# Designing a minibinder for a chytrid glutaredoxin domain

Our target is a glutaredoxin domain-containing protein from Chytridiomycota incertae sedis.

Target sequence: MASAEVQKIVKDLINSNKVVVFSKSYCPYCKATKQLLTSLKIQFALLELDQVSNGSSIQDYIEELTGQRTVPNTFINGKSIGGNDKLQALNSSGQLTKLLQD

Starting binder: DEEEEEPTEEEKELLRQAYEYVSERILADNGEEVARRSLRYAIRILGRLGSRYRSIIRKIREAENIQEALNYFFDFFMARVMPEEFAQ

The predicted pose of the binder on its target:
Amino acid sequence: MASAEVQKIVKDLINSNKVVVFSKSYCPYCKATKQLLTSLKIQFALLELDQVSNGSSIQDYIEELTGQRTVPNTFINGKSIGGNDKLQALNSSGQLTKLLQD
Amino acid sequence: DEEEEEPTEEEKELLRQAYEYVSERILADNGEEVARRSLRYAIRILGRLGSRYRSIIRKIREAENIQEALNYFFDFFMARVMPEEFAQ
């Protein structure tokens, strides 16, 4: 059960930012996701779960919301699109650009 | 004296090499096949280091997908190797 504080952190991030990445700084797929977004000049909010004291609680809540515990977990327009493989596929298909235009 | 240090330091070095190998290959090629092959190498290293790694190997092998397996591996590495480096 996620605390009100954890819920507010996550909901504020995903509702106030077009793109949000939940990440751990030491994970290479997280690095790859950040590199892709940066190379495309896409702005994104970033939360490094390994660098915040309530990171594991936030990760638990994100798993509750999305069914995915793994990082990276990228949200676009308030909806989880999944991990690095999903983001790379959206980019390769041209659908990432379409999602960002809304 | 040297016996105690040699096994411990060698283990840490092999774990670091496994981490660096997996991380570098995934950054160079994000494809799932590269990740699977890289993690298989890391699992082999863990298995050769002794039975104390059996639990993490099982957790990695029983993961539902490669992303979950890698998350288990990297979290394990950080818990066992990196805390000493970042202890200050």
């Amino acid at each position: 059960m996620a605390s009100a504080e954890v819920q507010k952190i996550v909901k504020d991030l995903i509702n106030s930012n077009k793109v949000v990445v939940f990440s751990k700084s030491y994970c290479p797929y997280c690095k790859a996701t950040k590199q892709l977004l940066t190379s495309l000049k896409i702005q994104f909010a970033l939360l490094e779960l390994d660098q915040v004291s309530n990171g594991s609680s936030i990760q638990d809540y994100i798993e509750e919301l999305t069914g995915q515990r793994t990082v990276p977990n990228t949200f676009i327009n308030g909806k989880s699109i999944g991990g690095n493989d999903k983001l790379q596929a959206l980019n390769s298909s041209g659908q990432l650009t379409k999602l960002l235009q809304d | 004296d040297e016996e105690e240090e040699e096994p411990t330091e060698e283990e840490k070095e092999l774990l670091r090499q496994a981490y660096e190998y997996v991380s570098e290959r995934i950054l160079a090629d994000n494809g799932e096949e590269v990740a699977r092959r890289s993690l298989r190498y890391a699992i082999r290293i863990l298995g050769r280091l002794g039975s104390r790694y059996r639990s993490i190997i099982r957790k990695i092998r029983e993961a539902e997908n490669i992303q979950e397996a890698l998350n288990y591996f990297f979290d394990f590495f950080m818990a066992r190797v990196m805390p000493e480096e970042f202890a200050q």

All the structures and binding effects we discuss are computed predictions; none has been measured.

## Step 1: Glu68 to Arg, Phe74 to Ile

With these two replacements in the binder, predicted binding is greatly reduced. Both sit on helix 4, where Glu68 rests against the target's Thr70 and Phe74 covers its Tyr26, Cys27 and Pro28. The variant has no dependable placement. Branched isoleucine may cover that patch poorly, though the charge reversal could also matter. The starting design remains the current lead.

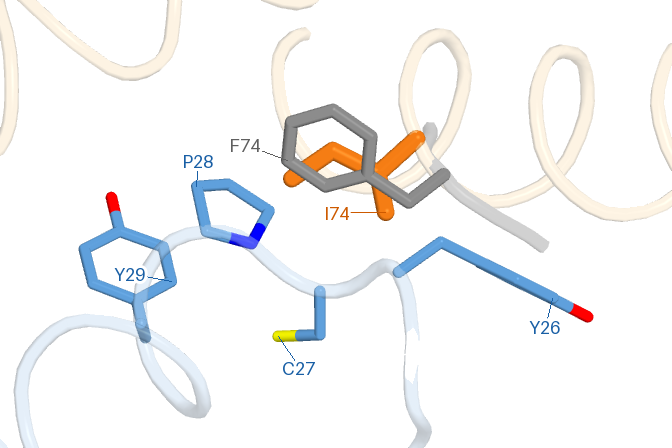
Phe74 to Ile beside target Tyr26, Cys27, Pro28 and Tyr29, with the old side chain gray, the new one orange and target residues blue. Only one of the repeated predictions is pictured each time, with dashes for its possible hydrogen bonds; the discussion ignores those that don't recur across predictions.

## Step 2: Ile26 to Gln, Phe74 to Leu

Again, predicted binding is sharply reduced, and the complex becomes uncertain. In the current lead, Ile26 on helix 1 lies against target Pro28 and Tyr29, so it shares that proline with Phe74. A polar amide and a smaller hydrophobe probably leave it less well covered.

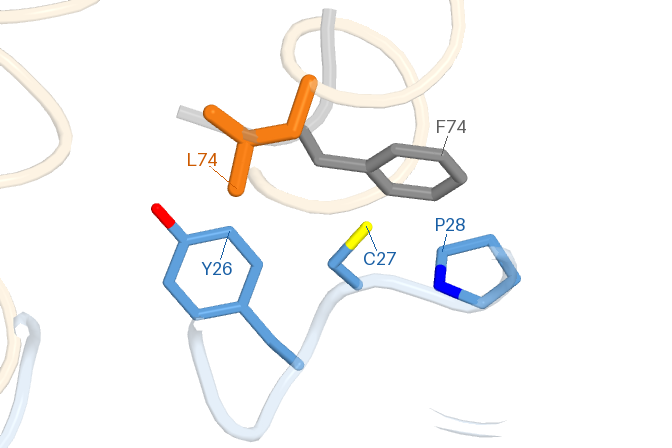
Phe74 to Leu near target Tyr26, Cys27 and Pro28.

## Step 3: Ser55 to Arg, Phe74 to Glu

This pair leaves predicted binding much reduced, with no clear binding arrangement. Ser55, on helix 3, has no lasting contact to lose. Suspicion therefore falls on Glu74, which would press a charge against a largely nonpolar patch.

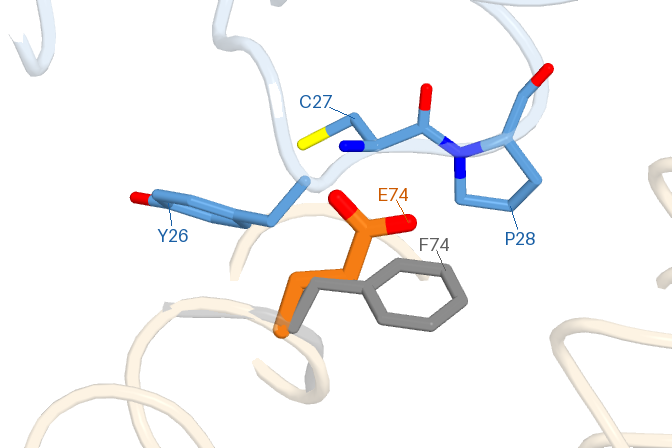
Phe74 to Glu, overlaid on the earlier pose, with target Tyr26, Cys27 and Pro28.

## Step 4: Tyr19 to Phe, Asn71 to Thr, Met78 to Trp

Predicted binding is heavily reduced, and the binder cannot be placed reliably. Consider what each residue does in the current lead. Tyr19 on helix 1 hydrogen-bonds to the backbone of target Tyr26, and Asn71 on helix 4 to that of target Val71. Phenylalanine lacks the hydroxyl, and threonine may not reach. Tryptophan could also crowd target Tyr26, where Met78 of helix 4 rests.

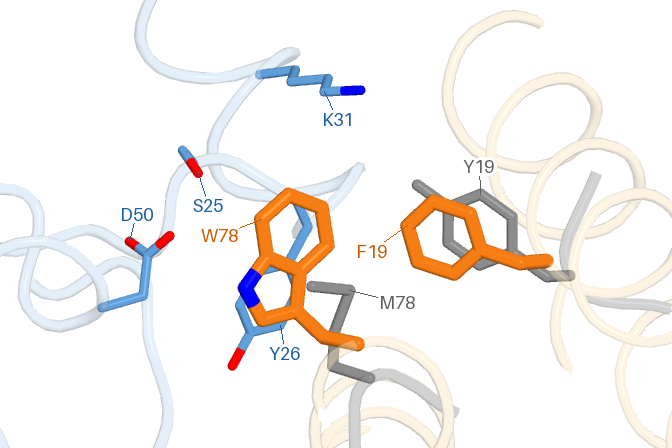
Met78 to Trp and Tyr19 to Phe around target Ser25, Tyr26, Lys31 and Asp50.

## Step 5: Arg37 to Glu, Gln67 to Glu, Met78 to Ala

Here predicted binding is improved, and all three replacements enter the current lead. Position 37, on helix 2, makes no regular contact either way. Glu67 on helix 4 still touches target Thr70, despite lying near the like-charged target Asp85. Ala78 still meets target Tyr26, so a methyl group seems sufficient there. These contacts don't explain the gain.

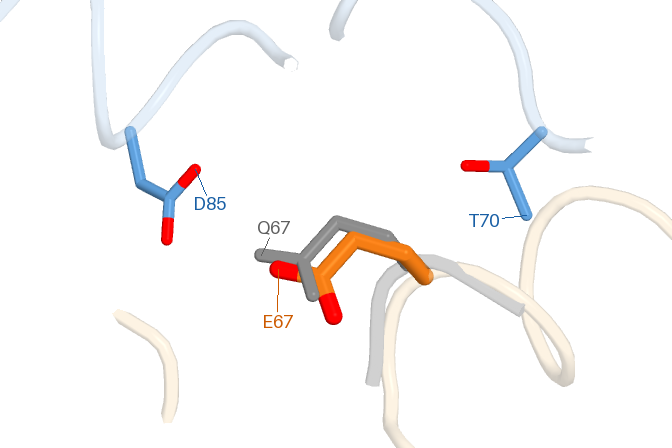
Gln67 to Glu with target Thr70 and Asp85.

## Step 6: Gly31 to Met, Phe74 to His

The result is greatly reduced predicted binding, without a settled arrangement. The binder's loop residue Gly31 only grazes target Tyr29, and methionine adds bulk there. Histidine keeps a ring at 74, but a smaller, more polar one that may suit target Pro28 less well.

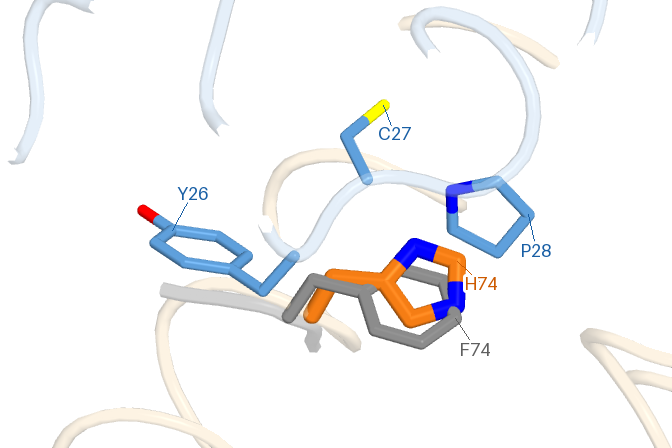
Phe74 to His next to target Tyr26, Cys27 and Pro28.

## Step 7: Tyr19 to Trp, Ile26 to Asp

Predicted binding is strongly reduced, and this time we can see the binder shift. Trp19 leans on target Tyr26 but loses tyrosine's hydrogen bonds to that residue's backbone and to target Lys31. Asp26 lets go of target Pro28 and Tyr29, plausibly because a carboxylate prefers water. Binder Leu27 and Asn30 lose contacts too, and new ones from Ile66 and Glu67 evidently don't compensate.

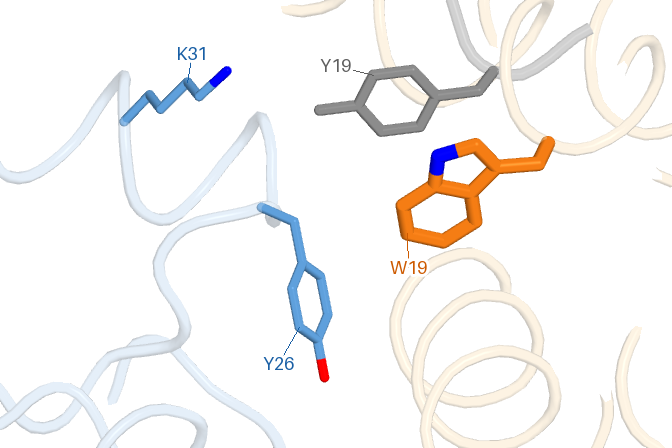
Tyr19 to Trp with target Tyr26 and Lys31.

## Step 8: Glu68 to Asp, Glu84 to Gly

Together, these give improved predicted binding, and both carry forward. The shorter Asp68 adds a hydrogen bond to target Thr70, while binder position 84, in a loop, remains without steady contact. Binder Glu67 and Phe74 now reach target Tyr29, although Glu67 and Asn71 ease off target Thr70 and Asn30 loses a backbone hydrogen bond. We can't single out a cause.

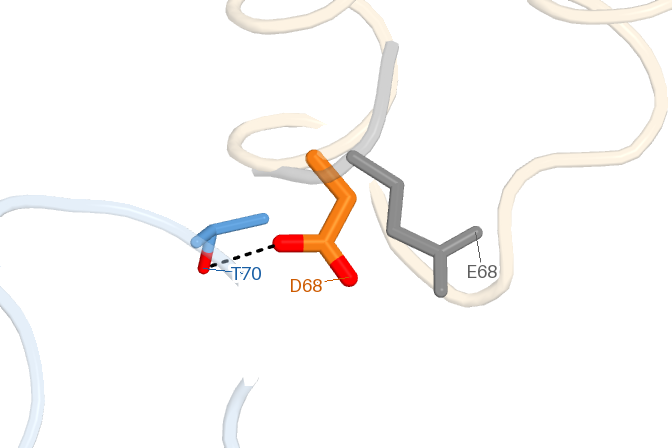
Glu68 to Asp beside target Thr70.

## Step 9: Tyr19 to His, Ile26 to Leu, Phe86 to Val

Predicted binding is reduced by a wide margin, and no reliable complex emerges. Histidine may fall short of Tyr19's backbone partner, and leucine reshapes the contact with target Pro28 and Tyr29. Valine removes the loop ring that lies against target Tyr26 and Asp50. Any of these could contribute.

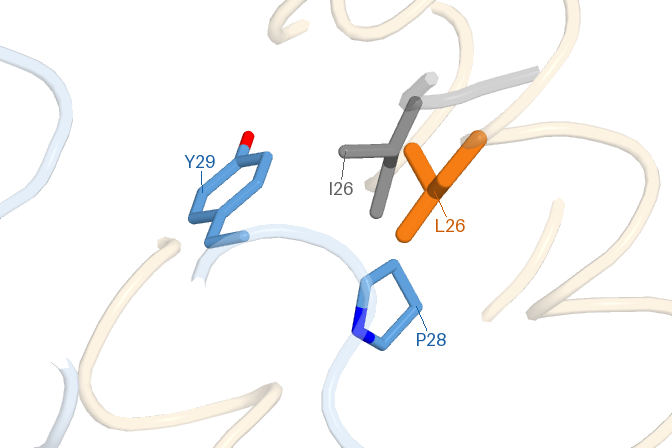
Ile26 to Leu near target Pro28 and Tyr29.

## Step 10: Ala35 to Gly, Asp68 to Glu

With this pair, predicted binding is improved, making it the current lead. Notice that 68 returns to glutamate, keeping contact with target Thr70 but losing the hydrogen bond, so that bond looks dispensable. Position 35, on helix 2, skims target Tyr29 before and after.

Elsewhere, binder Asn30 settles against target Tyr29 and Ala32, and Glu67 against target Asp85. Leu27 leaves target Ala32, and Asn30 loses its bond to target Gln88. Glycine may permit this adjustment, but we never see it alone.

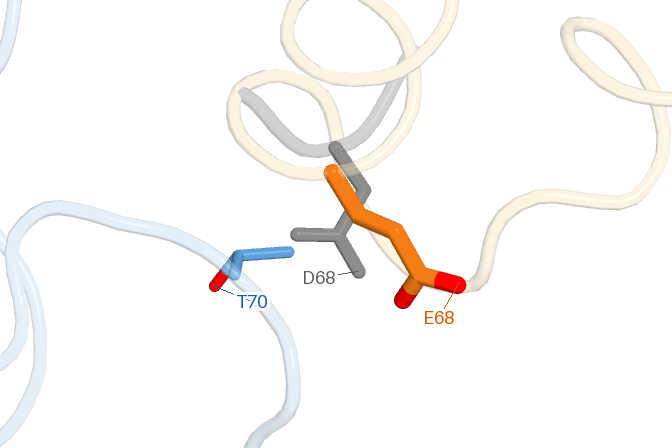
Asp68 to Glu beside target Thr70.

## Step 11: Phe74 to Tyr, Asp75 to Asn

Modest as these replacements look, predicted binding is severely reduced and the placement becomes doubtful. Asp75, on helix 4, forms a salt bridge with target Lys24 and a hydrogen bond with target Tyr26. Neutral asparagine cannot keep the charge pairing, and tyrosine's hydroxyl may fit badly at 74.

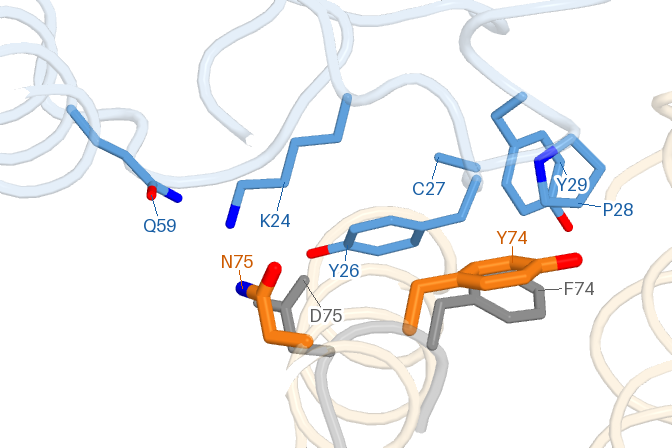
Phe74 to Tyr and Asp75 to Asn, overlaid on the earlier pose, with target Lys24 and Tyr26 through Tyr29.

## Step 12: Tyr19 to Met, Glu67 to Ser

Predicted binding is reduced. Met19 loses the backbone hydrogen bond and only brushes target Tyr26. By now, Glu67 in the current lead touches target Tyr29 and hydrogen-bonds to the backbone of target Asn84 and Asp85, whereas short Ser67 meets only target Thr70. Binder Asn30 and Phe74 also leave target Tyr29. Reach and hydrogen bonding may matter at both replaced positions.

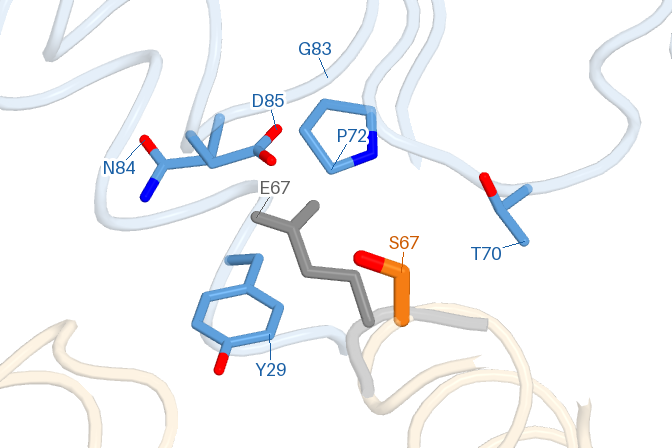
Glu67 to Ser among target Tyr29, Thr70, Asn84 and Asp85.

## Step 13: Glu67 to Lys, Phe74 to Tyr, Asp75 to Glu

These three leave predicted binding far reduced, with no trustworthy arrangement. You might expect lysine to suit target Asp85, but it cannot accept hydrogen bonds from backbone amides as glutamate can. Glu75 keeps its charge yet may overshoot target Lys24. Tyr74 is present again, so we cannot separate the effects.

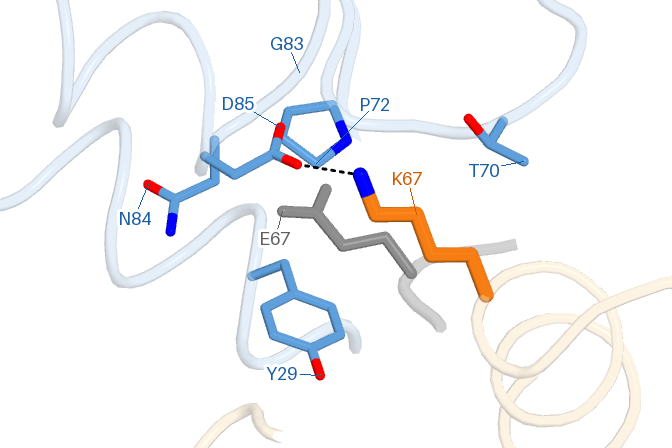
Glu67 to Lys among target Tyr29, Thr70, Asn84 and Asp85.

## Step 14: Gly31 to Ser, Ile60 to Leu

Predicted binding is essentially unchanged, and the current lead stays. Neither binder position, 31 in the loop or 60 on helix 3, holds the target before or after. Binder Asn30 slips from target Ala32 and Glu67 packs less against target Asn84, at little apparent cost.

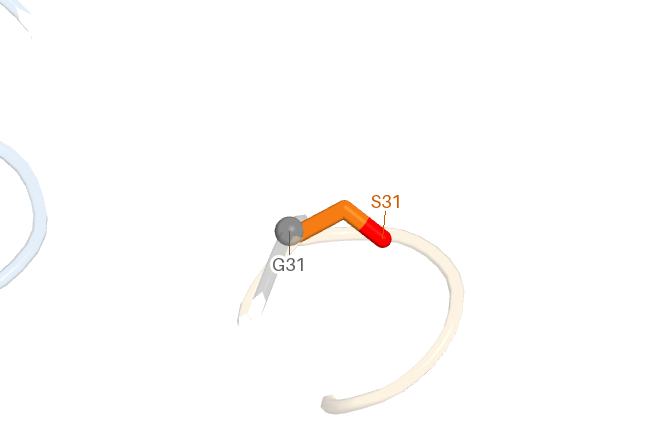
Gly31 to Ser, with no target residue near enough to draw.

## Step 15: Asn71 to Asp, Phe74 to Leu, Phe86 to Tyr

We see greatly reduced predicted binding. Asp71 gains a salt bridge to target Lys24 but gives up target Thr70 and the backbone bond to target Val71. Leu74 touches target Tyr26, Cys27 and Pro28 but misses Tyr29, which binder Asn30 and Glu67 also leave. Tyr86 makes only glancing contact. A new salt bridge apparently cannot repay these losses.

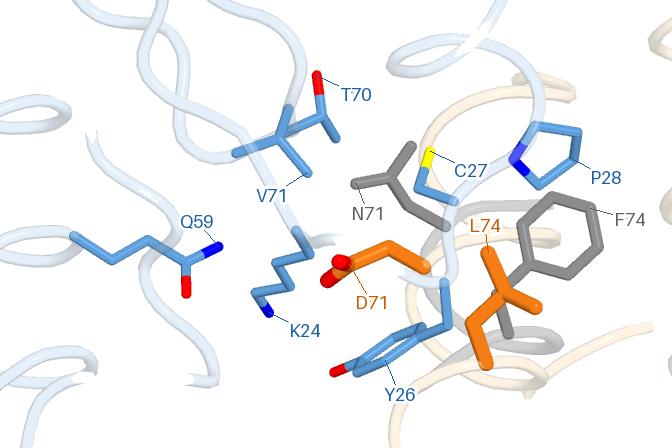
Phe74 to Leu and Asn71 to Asp with target Lys24, Tyr26, Pro28, Thr70 and Val71.

## Step 16: Asn30 to Asp, Phe86 to Ile

This pair leaves predicted binding about unchanged, and neither replacement is kept. In the binder's loop, Asp30 preserves asparagine's contacts with target Tyr29, Ala32 and Asn84 and adds a hydrogen bond to target Gln88. Ile86 still rests on target Tyr26, suggesting that an aromatic ring is optional there.

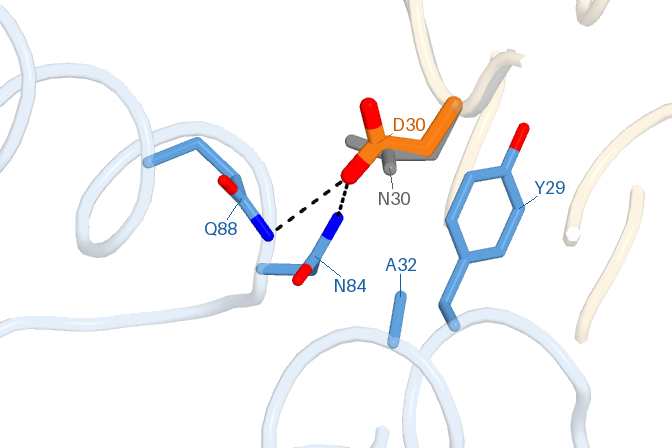
Asn30 to Asp with target Tyr29, Ala32, Asn84 and Gln88.

## Step 17: Glu67 to Leu, Asn71 to Met

Predicted binding is markedly reduced. Leu67 still touches target Tyr29, and Met71 target Thr70, but the hydrogen bonds to the backbone of target Asn84, Asp85 and Val71 disappear. Binder Phe74 also leaves target Tyr29. Nonpolar side chains probably leave those backbone groups without partners.

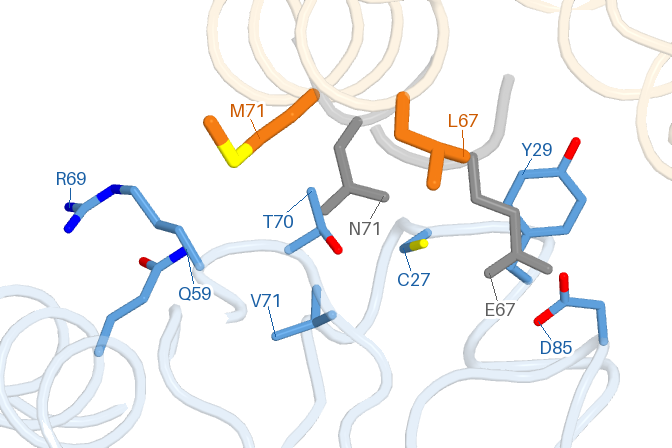
Glu67 to Leu and Asn71 to Met with target Tyr29, Thr70, Val71 and Asp85.

## Step 18: Leu70 to Gln, Phe74 to Leu, Asp75 to Ile

With these replacements, predicted binding is steeply reduced and the complex is poorly defined. Gln70 puts a polar group on helix 4 where leucine meets target Tyr29. Leu74 lacks the ring, and Ile75 can neither pair with target Lys24 nor hydrogen-bond to target Tyr26. The losses may well compound.

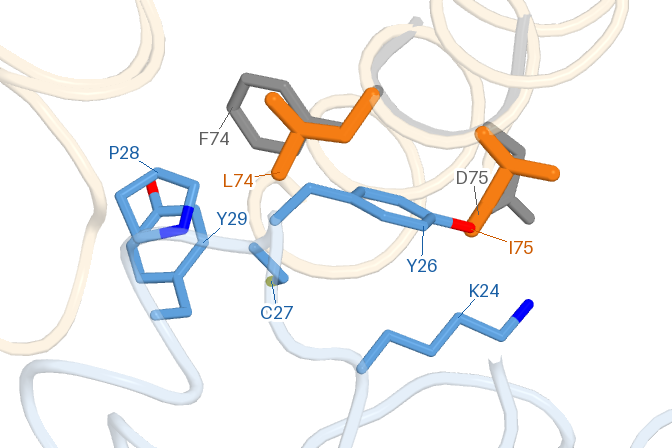
Phe74 to Leu and Asp75 to Ile, overlaid on the earlier pose, with target Lys24 and Tyr26 through Tyr29.

## What this target wants

The best design comes from step 10, with predicted binding greatly improved over the start. It carries Ala35 to Gly, Arg37 to Glu, Gln67 to Glu, Met78 to Ala and Glu84 to Gly.

Final binder: DEEEEEPTEEEKELLRQAYEYVSERILADNGEEVGRESLRYAIRILGRLGSRYRSIIRKIREAENIEEALNYFFDFFAARVMPGEFAQ

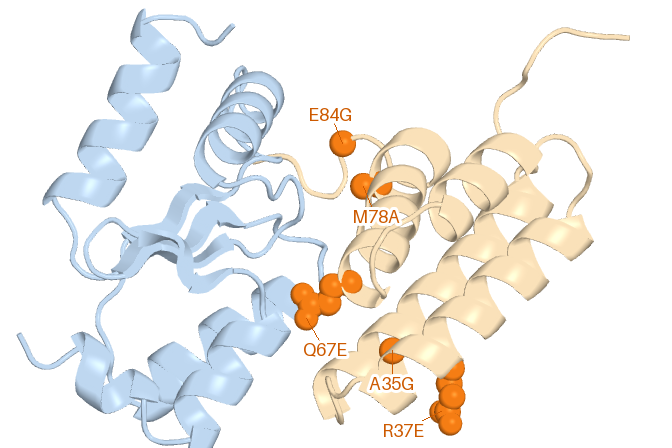
The final complex, with the target pale blue, the binder pale orange and side chains that differ from the start as orange spheres.

The predictions favor nonpolar cover over target Tyr26, Pro28 and Tyr29, supplied by binder Phe74, Ile26, Leu27 and Leu70. Every variant lacking Phe74 or Ile26 fares much worse, though always with other replacements present.

Around that patch, they favor polar groups of the right reach: binder Tyr19, Asn71 and Glu67 for the target's backbone, and Asp75 for target Lys24. There appears to be latitude for Asn or Asp at binder position 30, Asp or Glu at 68, and Phe or Ile at 86, while alanine suffices at 78.

The predictions argue against putting charge on the nonpolar patch, or giving up backbone hydrogen bonds for extra hydrophobic contact or a new salt bridge.